Editing a nanobody against a GIY-YIG nuclease family protein

The surface this nanobody covered was a patch of beta strands, bordered by a helix and a proline-rich loop, on a GIY-YIG nuclease family protein from Variovorax boronicumulans. All structures and outcomes here came from computer prediction, and real binding may differ.

Target: MPRTQPDPQPAPIPAPYWLYLLECEGGVYYAGIALDVEQRFFQHVFGLGAKFTRARPPLRVLAARVYPDKGAALRAELKVKALPRIRKLAFFEADT

Starting nanobody: EVQLVESGGGLVQAGGSLRLSCVASGITASLNGAAWYRQPPGNERDWVATIQGSNIYYADSVKGRFTVSRDNAKNTLYLQMNSLEPEDTATYYCWDVLNLIWGQGTLVTVSS

A model of the two together, with the target as the first chain:
Amino acid sequence: MPRTQPDPQPAPIPAPYWLYLLECEGGVYYAGIALDVEQRFFQHVFGLGAKFTRARPPLRVLAARVYPDKGAALRAELKVKALPRIRKLAFFEADT
Amino acid sequence: EVQLVESGGGLVQAGGSLRLSCVASGITASLNGAAWYRQPPGNERDWVATIQGSNIYYADSVKGRFTVSRDNAKNTLYLQMNSLEPEDTATYYCWDVLNLIWGQGTLVTVSS
């Protein structure tokens, strides 16, 4: 099957990483990082993403923020996961 | 419903320039995190550039020749392509991270 979508994980030309926030069933949020947010979102939809999103399927990408590399995105993921739910969205709205 | 429509592609000689546009339309059109990709004939889709606010990143193959920008008032993403090479021949797509949608693509052909 020819690839017509952005690169999966082992892509030969790296794109920057995204930190994303999903709105999931029950009004809960899930934060993660990905090179390819579309592919990762559908992995969550099909139950291939995380235990949390298997129990509460994602509804949409509520917010996303780009980072220059995986390390920067991982550090930001740790910060947003530590925030209470009501403050997670504001993390993505902060200016540089 | 959000739609992305690319335009500005065409035939250009090597060394030339083109400016591509991607217009977002719909009630919740965003382009606040957006990217350009390209698919050369018979090849996989490759990342070209990403923009979100002041954060702008380019693939090494286009750095210094291509410039991505956004006009918030027009909800439009641009790709200025200078010093075009035959290897830049591809269908160019814009992509929006929040709506997870692609445009239909616009063909760029660079002749030697």
């Amino acid at each position: 099957m020819p690839r017509t979508q952005p690169d999966p994980q082992p892509a030969p030309i790296p794109a920057p990483y995204w930190l994303y926030l999903l709105e999931c069933e029950g009004g809960v949020y899930y934060a993660g990082i990905a090179l390819d947010v579309e592919q990762r979102f559908f992995q969550h939809v099909f139950g291939l993403g995380a235990k949390f999103t298997r129990a509460r399927p994602p509804l949409r990408v509520l917010a996303a923020r780009v980072y220059p590399d995986k390390g920067a995105a991982l550090r930001a993921e740790l910060k947003v996961k530590a925030l209470p739910r009501i403050r997670k969205l504001a993390f993505f709205e902060a200016d540089t | 419903e959000v739609q992305l429509v690319e335009s500005g592609g065409g035939l250009v000689q090597a060394g030339g320039s083109l400016r591509l546009s991607c217009v977002a339309s719909g009630i919740t059109a965003s382009l606040n995190g957006a990217a350009w990709y390209r698919q050369p004939p018979g090849n996989e889709r490759d990342w070209v550039a990403t923009i979100q606010g002041s954060n702008i990143y380019y693939a090494d193959s286009v750095k210094g020749r291509f410039t991505v920008s956004r006009d918030n008032a027009k909800n439009t993403l641009y790709l200025q392509m200078n010093s075009l090479e035959p290897e830049d021949t591809a269908t160019y797509y814009c992509w929006d991270v929040l709506n997870l949608i692609w445009g239909q693509g616009t063909l760029v052909t660079v002749s030697s």

Numbering runs sequentially along each chain, with no antibody scheme. At the start, the binder's CDR2 lay over the target's P16, W18 and the stretch from A64 to P68, while CDR3 reached from W18 and A63 to the helix carrying V37, E38 and F41. Each trial edited the best nanobody so far, called the template, and was compared with it.

The first trial made the edit W95F in CDR3, where the tryptophan had rested on the target's W18. Computed binding went up, and this design became the template. The phenylalanine lay against the target's E38 instead, and the binder's Q52 picked up a contact with W18. The smaller ring may have fitted more easily between the two proteins.

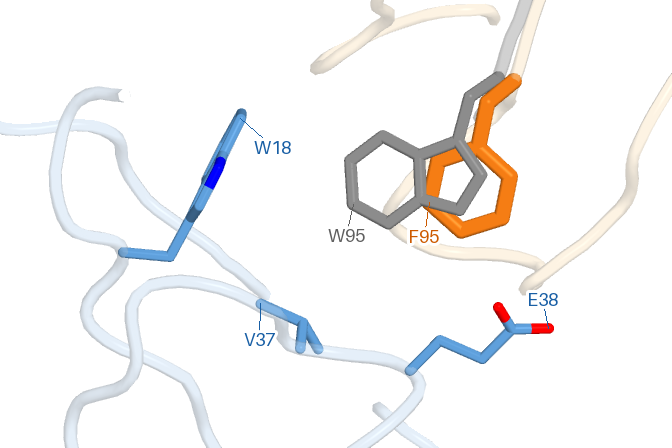
W95F near the target's W18, V37 and E38, with the old side chain gray, the new one orange and target residues blue. The close-ups each come from a single predicted structure, whose polar contacts are dashed; the text goes by what most predictions agree on, which may be fewer bonds.

The second trial paired G33A in CDR1, where glycine only grazed the target's W18, with F95Y at the ring touching E38. Predicted affinity decreased. The alanine reached W18, but the tyrosine nearly lost E38. Its hydroxyl may have been hard to accommodate, though the edits were not tested separately.

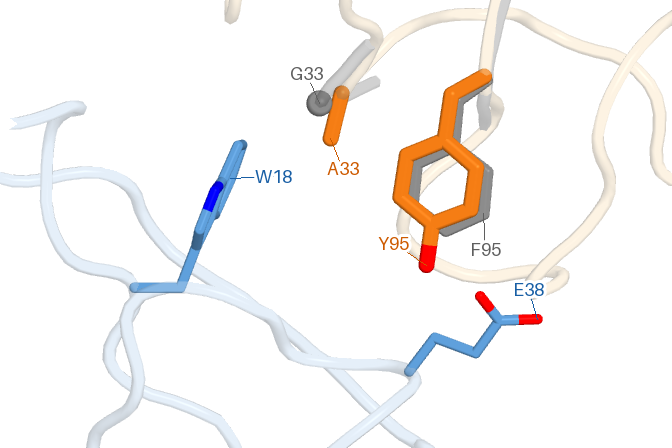
F95Y and G33A with the target's W18 and E38.

G33A came up again in the third trial, alongside L98I in CDR3, whose leucine sat on the target's V61 and A63. This was a better predicted binder, and both edits entered the template. A33 again met W18, while I98 settled on A63 and A64. Both probably gave a snug nonpolar fit against the strands, and the result cast further suspicion on tyrosine in the previous trial.

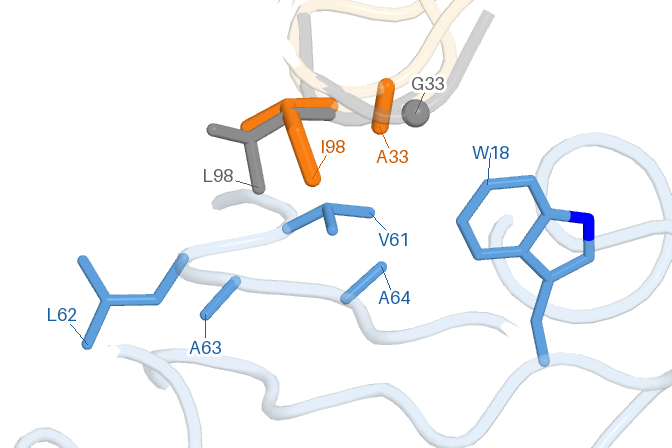
L98I and G33A beside the target's W18 and V61 through A64.

Trial four combined N55L and Y57Q in CDR2. The asparagine had touched the target's V66, and the tyrosine had spanned P16, V66 and P68. The modelled interaction got much weaker. The binder shifted, with L55 against R65 and E93, and Q57 hydrogen bonding to the V66 backbone in place of the binder's Q52. That bond apparently could not make up for losing a ring that lay against two prolines.

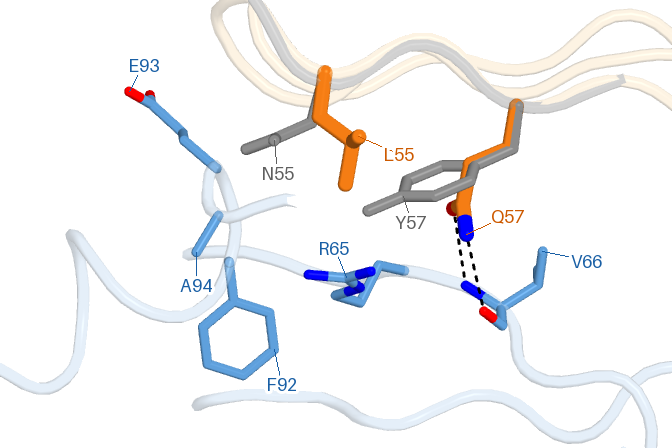
Y57Q and N55L near the target's R65, V66 and E93, with the old binder laid onto the new pose.

In trial five, Y57G removed that same ring, and I98L restored leucine over the target's A63 and A64. Computed binding went down sharply. L98 kept both contacts, but G57 held nothing steadily, and the binder's Q52 lost its hydrogen bond to A64. The missing ring was the more visible loss, although the leucine may have contributed.

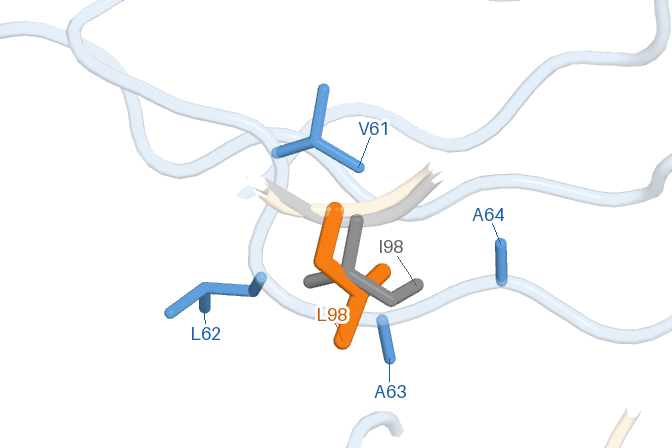
I98L against the target's V61, L62, A63 and A64.

Trial six was V97P, at a CDR3 valine touching the target's W18 and V37. It was predicted to destabilize the complex. Proline kept W18 but lost V37, and the bond from the binder's Q52 to A64 disappeared. Proline restricts the backbone and may have bent the loop away from its best fit.

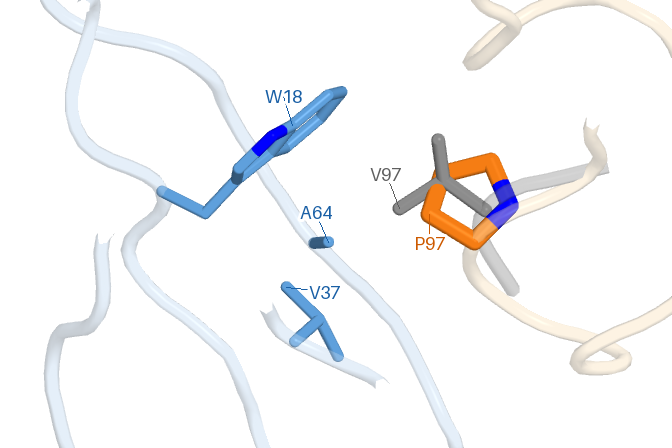
V97P with the target's W18, V37 and A64.

The seventh trial, L100I, changed the CDR3 leucine nestled against the target's E38, F41 and V61. Predicted affinity was essentially unchanged, so the template stayed. Isoleucine touched the same residues, suggesting that either hydrophobic shape could fill this spot.

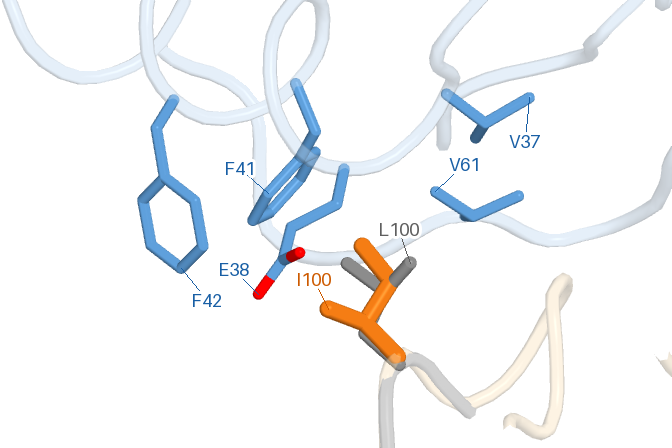
L100I among the target's V37, E38, F41, F42 and V61.

Trial eight introduced Q52W and I98F. The glutamine had hydrogen bonded to the target's backbone at A64 and V66, and the isoleucine had covered A63 and A64. The result was a far poorer predicted binder, with no reliable placement on the target. Tryptophan cannot reproduce glutamine's paired donor and acceptor, and either new ring might have crowded the strand.

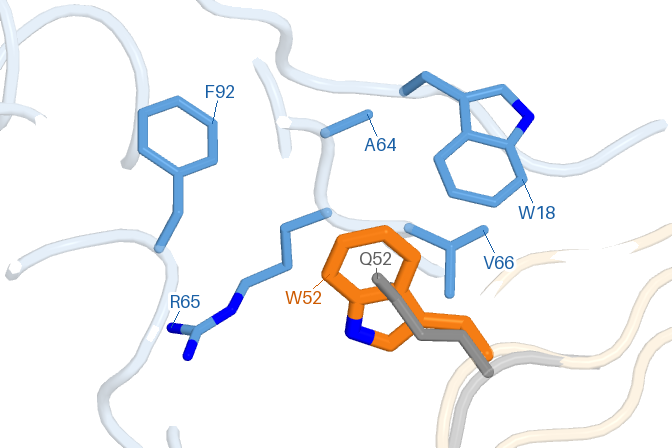
Q52W near the target's W18, A64, R65 and V66, with the variant laid onto the earlier pose.

Trial nine put valine at two sites: Q52V at the glutamine bonded to the target's backbone, and L100V at the leucine on E38, F41 and V61. Predicted affinity decreased steeply, and the binder's position again became uncertain. A valine side chain makes no hydrogen bonds, a plausible cause at position 52, though shortening position 100 could also have mattered.

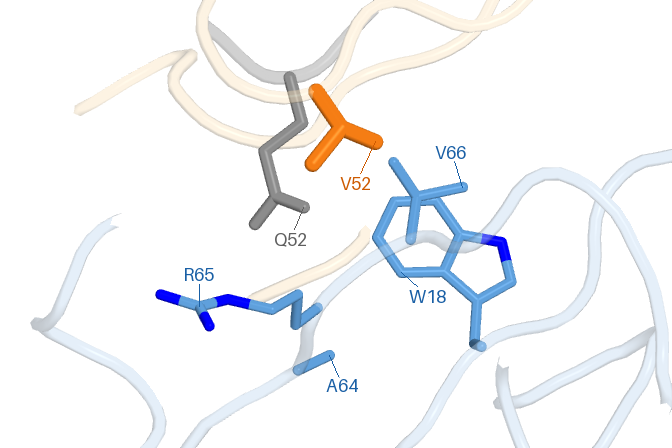
Q52V beside the target's W18, A64, R65 and V66, with the variant laid onto the earlier pose.

In trial ten, I98W and L100R replaced the side chains covering the target's A63 and A64 and its E38, F41 and V61, respectively. The modelled interaction got far weaker, and no dependable arrangement emerged. Bulk against the strand, charge in a largely nonpolar site, or both could have been responsible.

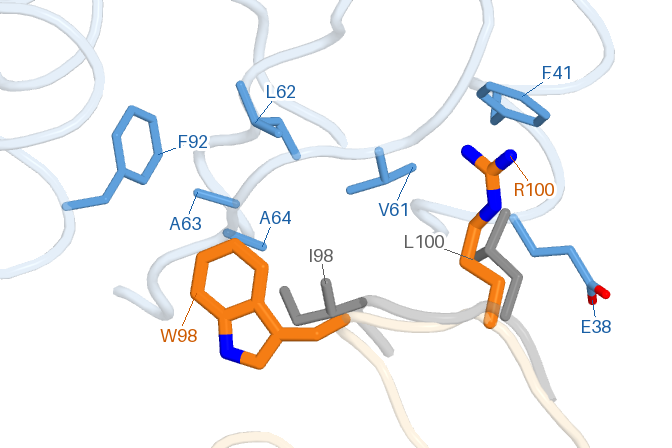
I98W and L100R near the target's E38, F41 and V61 through A64, with the variant laid onto the earlier pose.

Trial eleven changed only the leucine by the target's E38, F41 and V61, with L100K. Computed binding went down a long way, leaving the binder without a trustworthy position. Although E38 offered an opposite charge, pressing a lysine against F41 and V61 probably cost more than any salt bridge could repay.

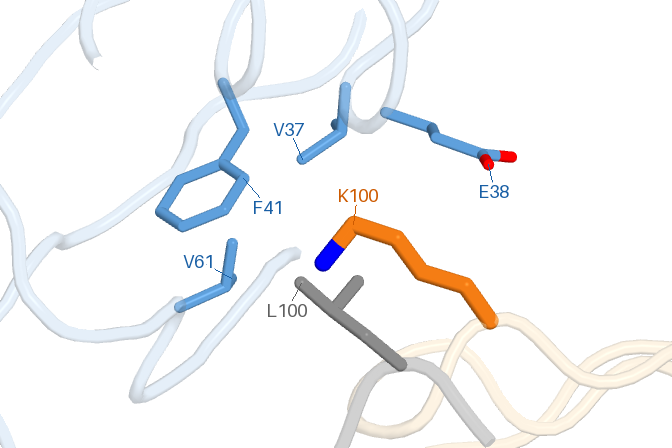
L100K with the target's V37, E38, F41 and V61.

Trial twelve brought N32P and A34F to CDR1, where neither old residue steadily touched the target. The pair was predicted to stabilize the complex, and both were carried into the template. The binder shifted, yet neither new residue made a lasting contact, so contacts did not explain the gain. Proline may have stiffened the loop, or phenylalanine may have filled space within the nanobody.

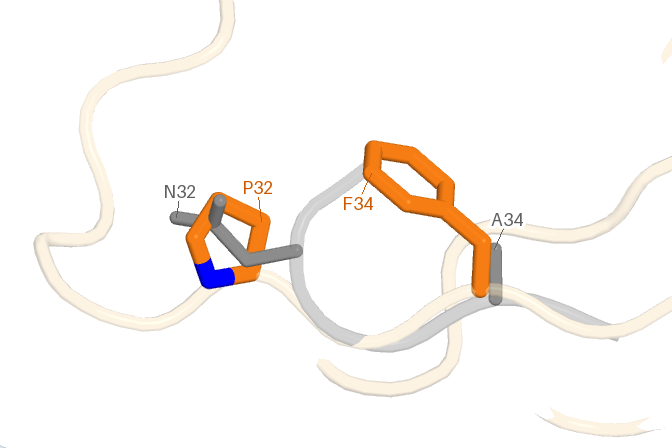
N32P and A34F, with no target residue close enough to be drawn.

The thirteenth trial joined Y57F, at the ring over the target's P16, V66 and P68, with L100G, at the leucine on E38, F41 and V61. Predicted affinity decreased. F57 kept all the tyrosine's contacts, whereas G100 merely brushed E38. The emptied hydrophobic site was the likelier cause.

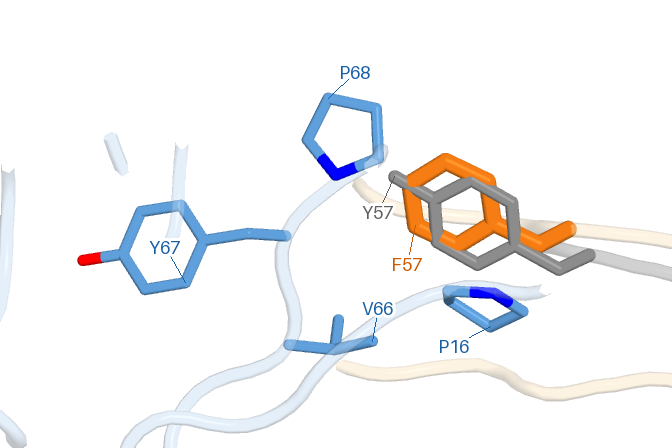
Y57F over the target's P16, V66, Y67 and P68.

Trial fourteen returned two positions to their starting residues with F95W and I98L, where F95 had touched the target's E38 and I98 its A63 and A64. This was a much poorer predicted binder. The restored residues touched the same partners, so the contacts gave no explanation. The result agreed with the earlier gains at these positions and hinted that exact side-chain shape mattered.

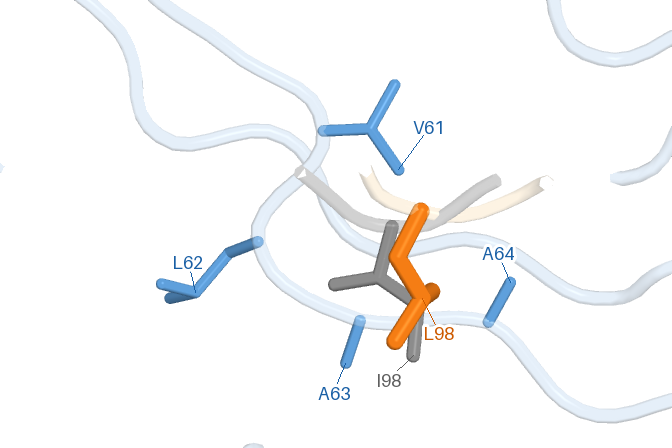
I98L alongside the target's V61 through A64.

Trial fifteen made S30G, at a CDR1 serine that skimmed the target's E93, and Y57T, at the ring on P16, V66 and P68. Computed binding went down substantially. The binder moved, leaving G30 in faint contact with L62 and T57 with V66, and its A33 came off W18. Threonine was probably too small to span the prolines, though the glycine's share was unknown.

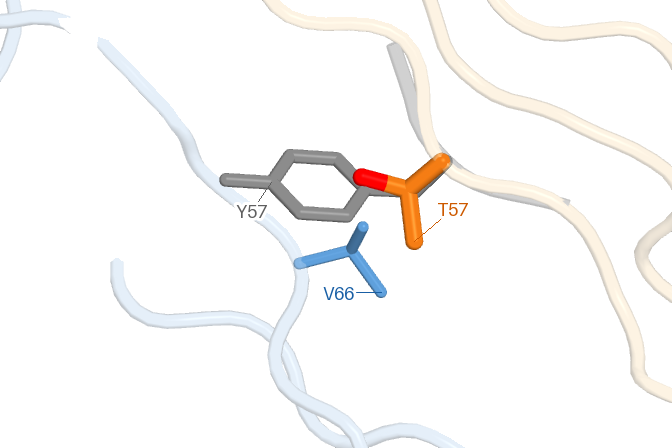
Y57T near the target's V66, with the old binder laid onto the new pose.

In trial sixteen, G53H replaced a CDR2 glycine with no regular target contact, and Y57D replaced the tyrosine across the target's P16, V66 and P68. The edits were predicted to destabilize the complex severely. In a shifted pose, H53 just reached E93 and D57 kept only V66. A short, charged side chain seemed ill suited to this nonpolar patch, and as in the other trials that removed the ring, both proline contacts were lost.

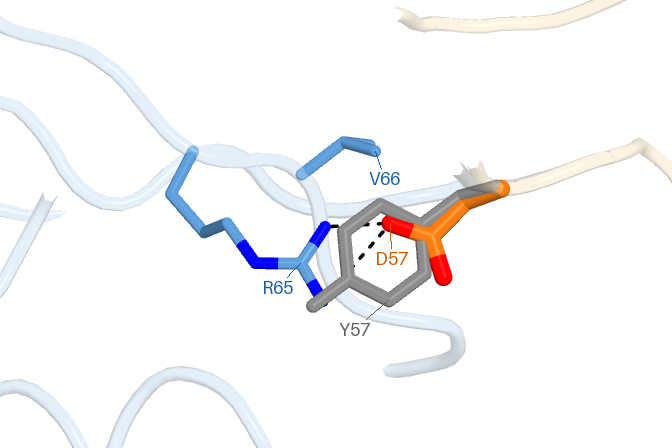
Y57D by the target's R65 and V66, with the old binder laid onto the new pose.

Trial seventeen was S54D, at a CDR2 serine that made no steady contact with the target. Computed binding stayed about level, and the template kept its serine. The aspartate found no partner either, and presumably faced solvent, where charge is easily tolerated.

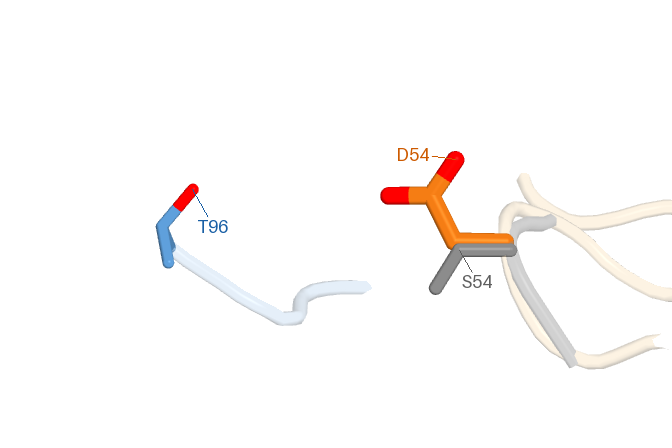
S54D with the target's T96.

The eighteenth trial, I98E, changed the isoleucine lying on the target's A63 and A64. The modelled interaction got much weaker. The binder shifted, and the glutamate made no lasting contact. Two alanines offer a carboxylate little in exchange for the water it must shed, which probably drove it away.

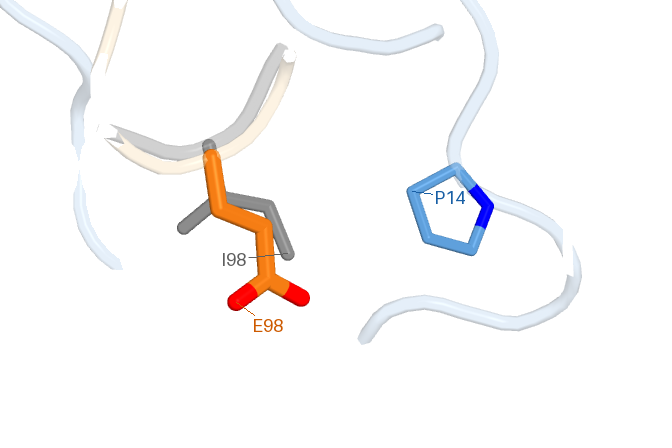
I98E with the target's P14, and the old binder laid onto the new pose.

Trial nineteen made L31K in CDR1, where leucine lightly touched the target's F92 and E93. Predicted affinity hardly moved, and the edit was not kept. The lysine lay against the target's E93 and formed a salt bridge with its D95. Such pairs at an exposed rim often add little, because water competes for both charges.

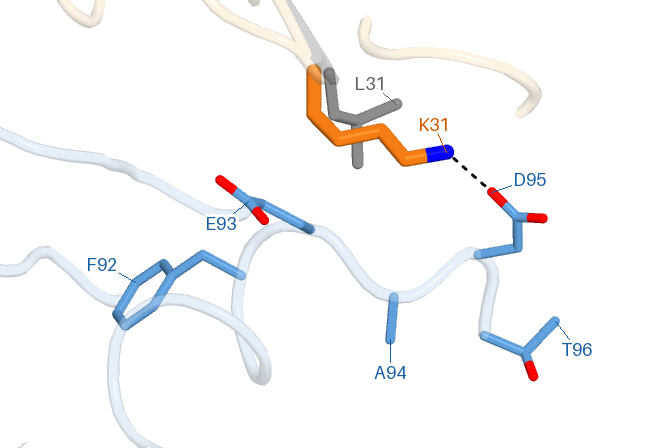
L31K near the target's F92, E93, A94, D95 and T96.

The best design overall came from trial twelve and carried N32P, G33A, A34F, W95F and L98I. It was a far better predicted binder than the starting nanobody, with a confidently modelled interface.

Final nanobody: EVQLVESGGGLVQAGGSLRLSCVASGITASLPAFAWYRQPPGNERDWVATIQGSNIYYADSVKGRFTVSRDNAKNTLYLQMNSLEPEDTATYYCFDVINLIWGQGTLVTVSS

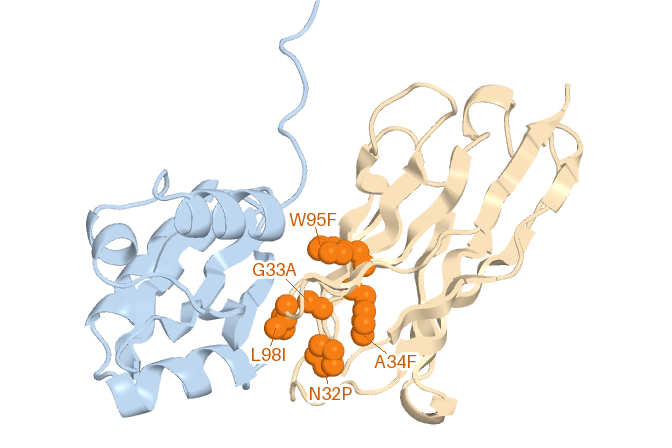
The final complex, with the target pale blue, the binder pale orange and side chains that differ from the start as orange spheres.

For this target, the predictions favored close nonpolar packing around a few hydrogen bonds. They favored an aromatic ring at binder position 57 across the target's P16, V66 and P68, and glutamine at 52 to bond with the backbone of A64 and V66, although neither position was edited alone. In CDR3 they favored phenylalanine at 95 beside E38, valine at 97 on W18 and V37, isoleucine at 98 on A63 and A64, and leucine or isoleucine at 100 against E38, F41 and V61.

The binder's A33 and T50 also covered the target's W18, its W47 lay on A15 and P16, and its W102 hydrogen bonded to E38. P32 and F34 helped as a pair without steadily touching the target. The predictions argued against charge at 98 or 100, proline at 97, and designs that put larger rings at 52, 95 or 98 or removed the ring at 57. Charge at peripheral positions 31 and 54 was tolerated but brought no clear predicted gain.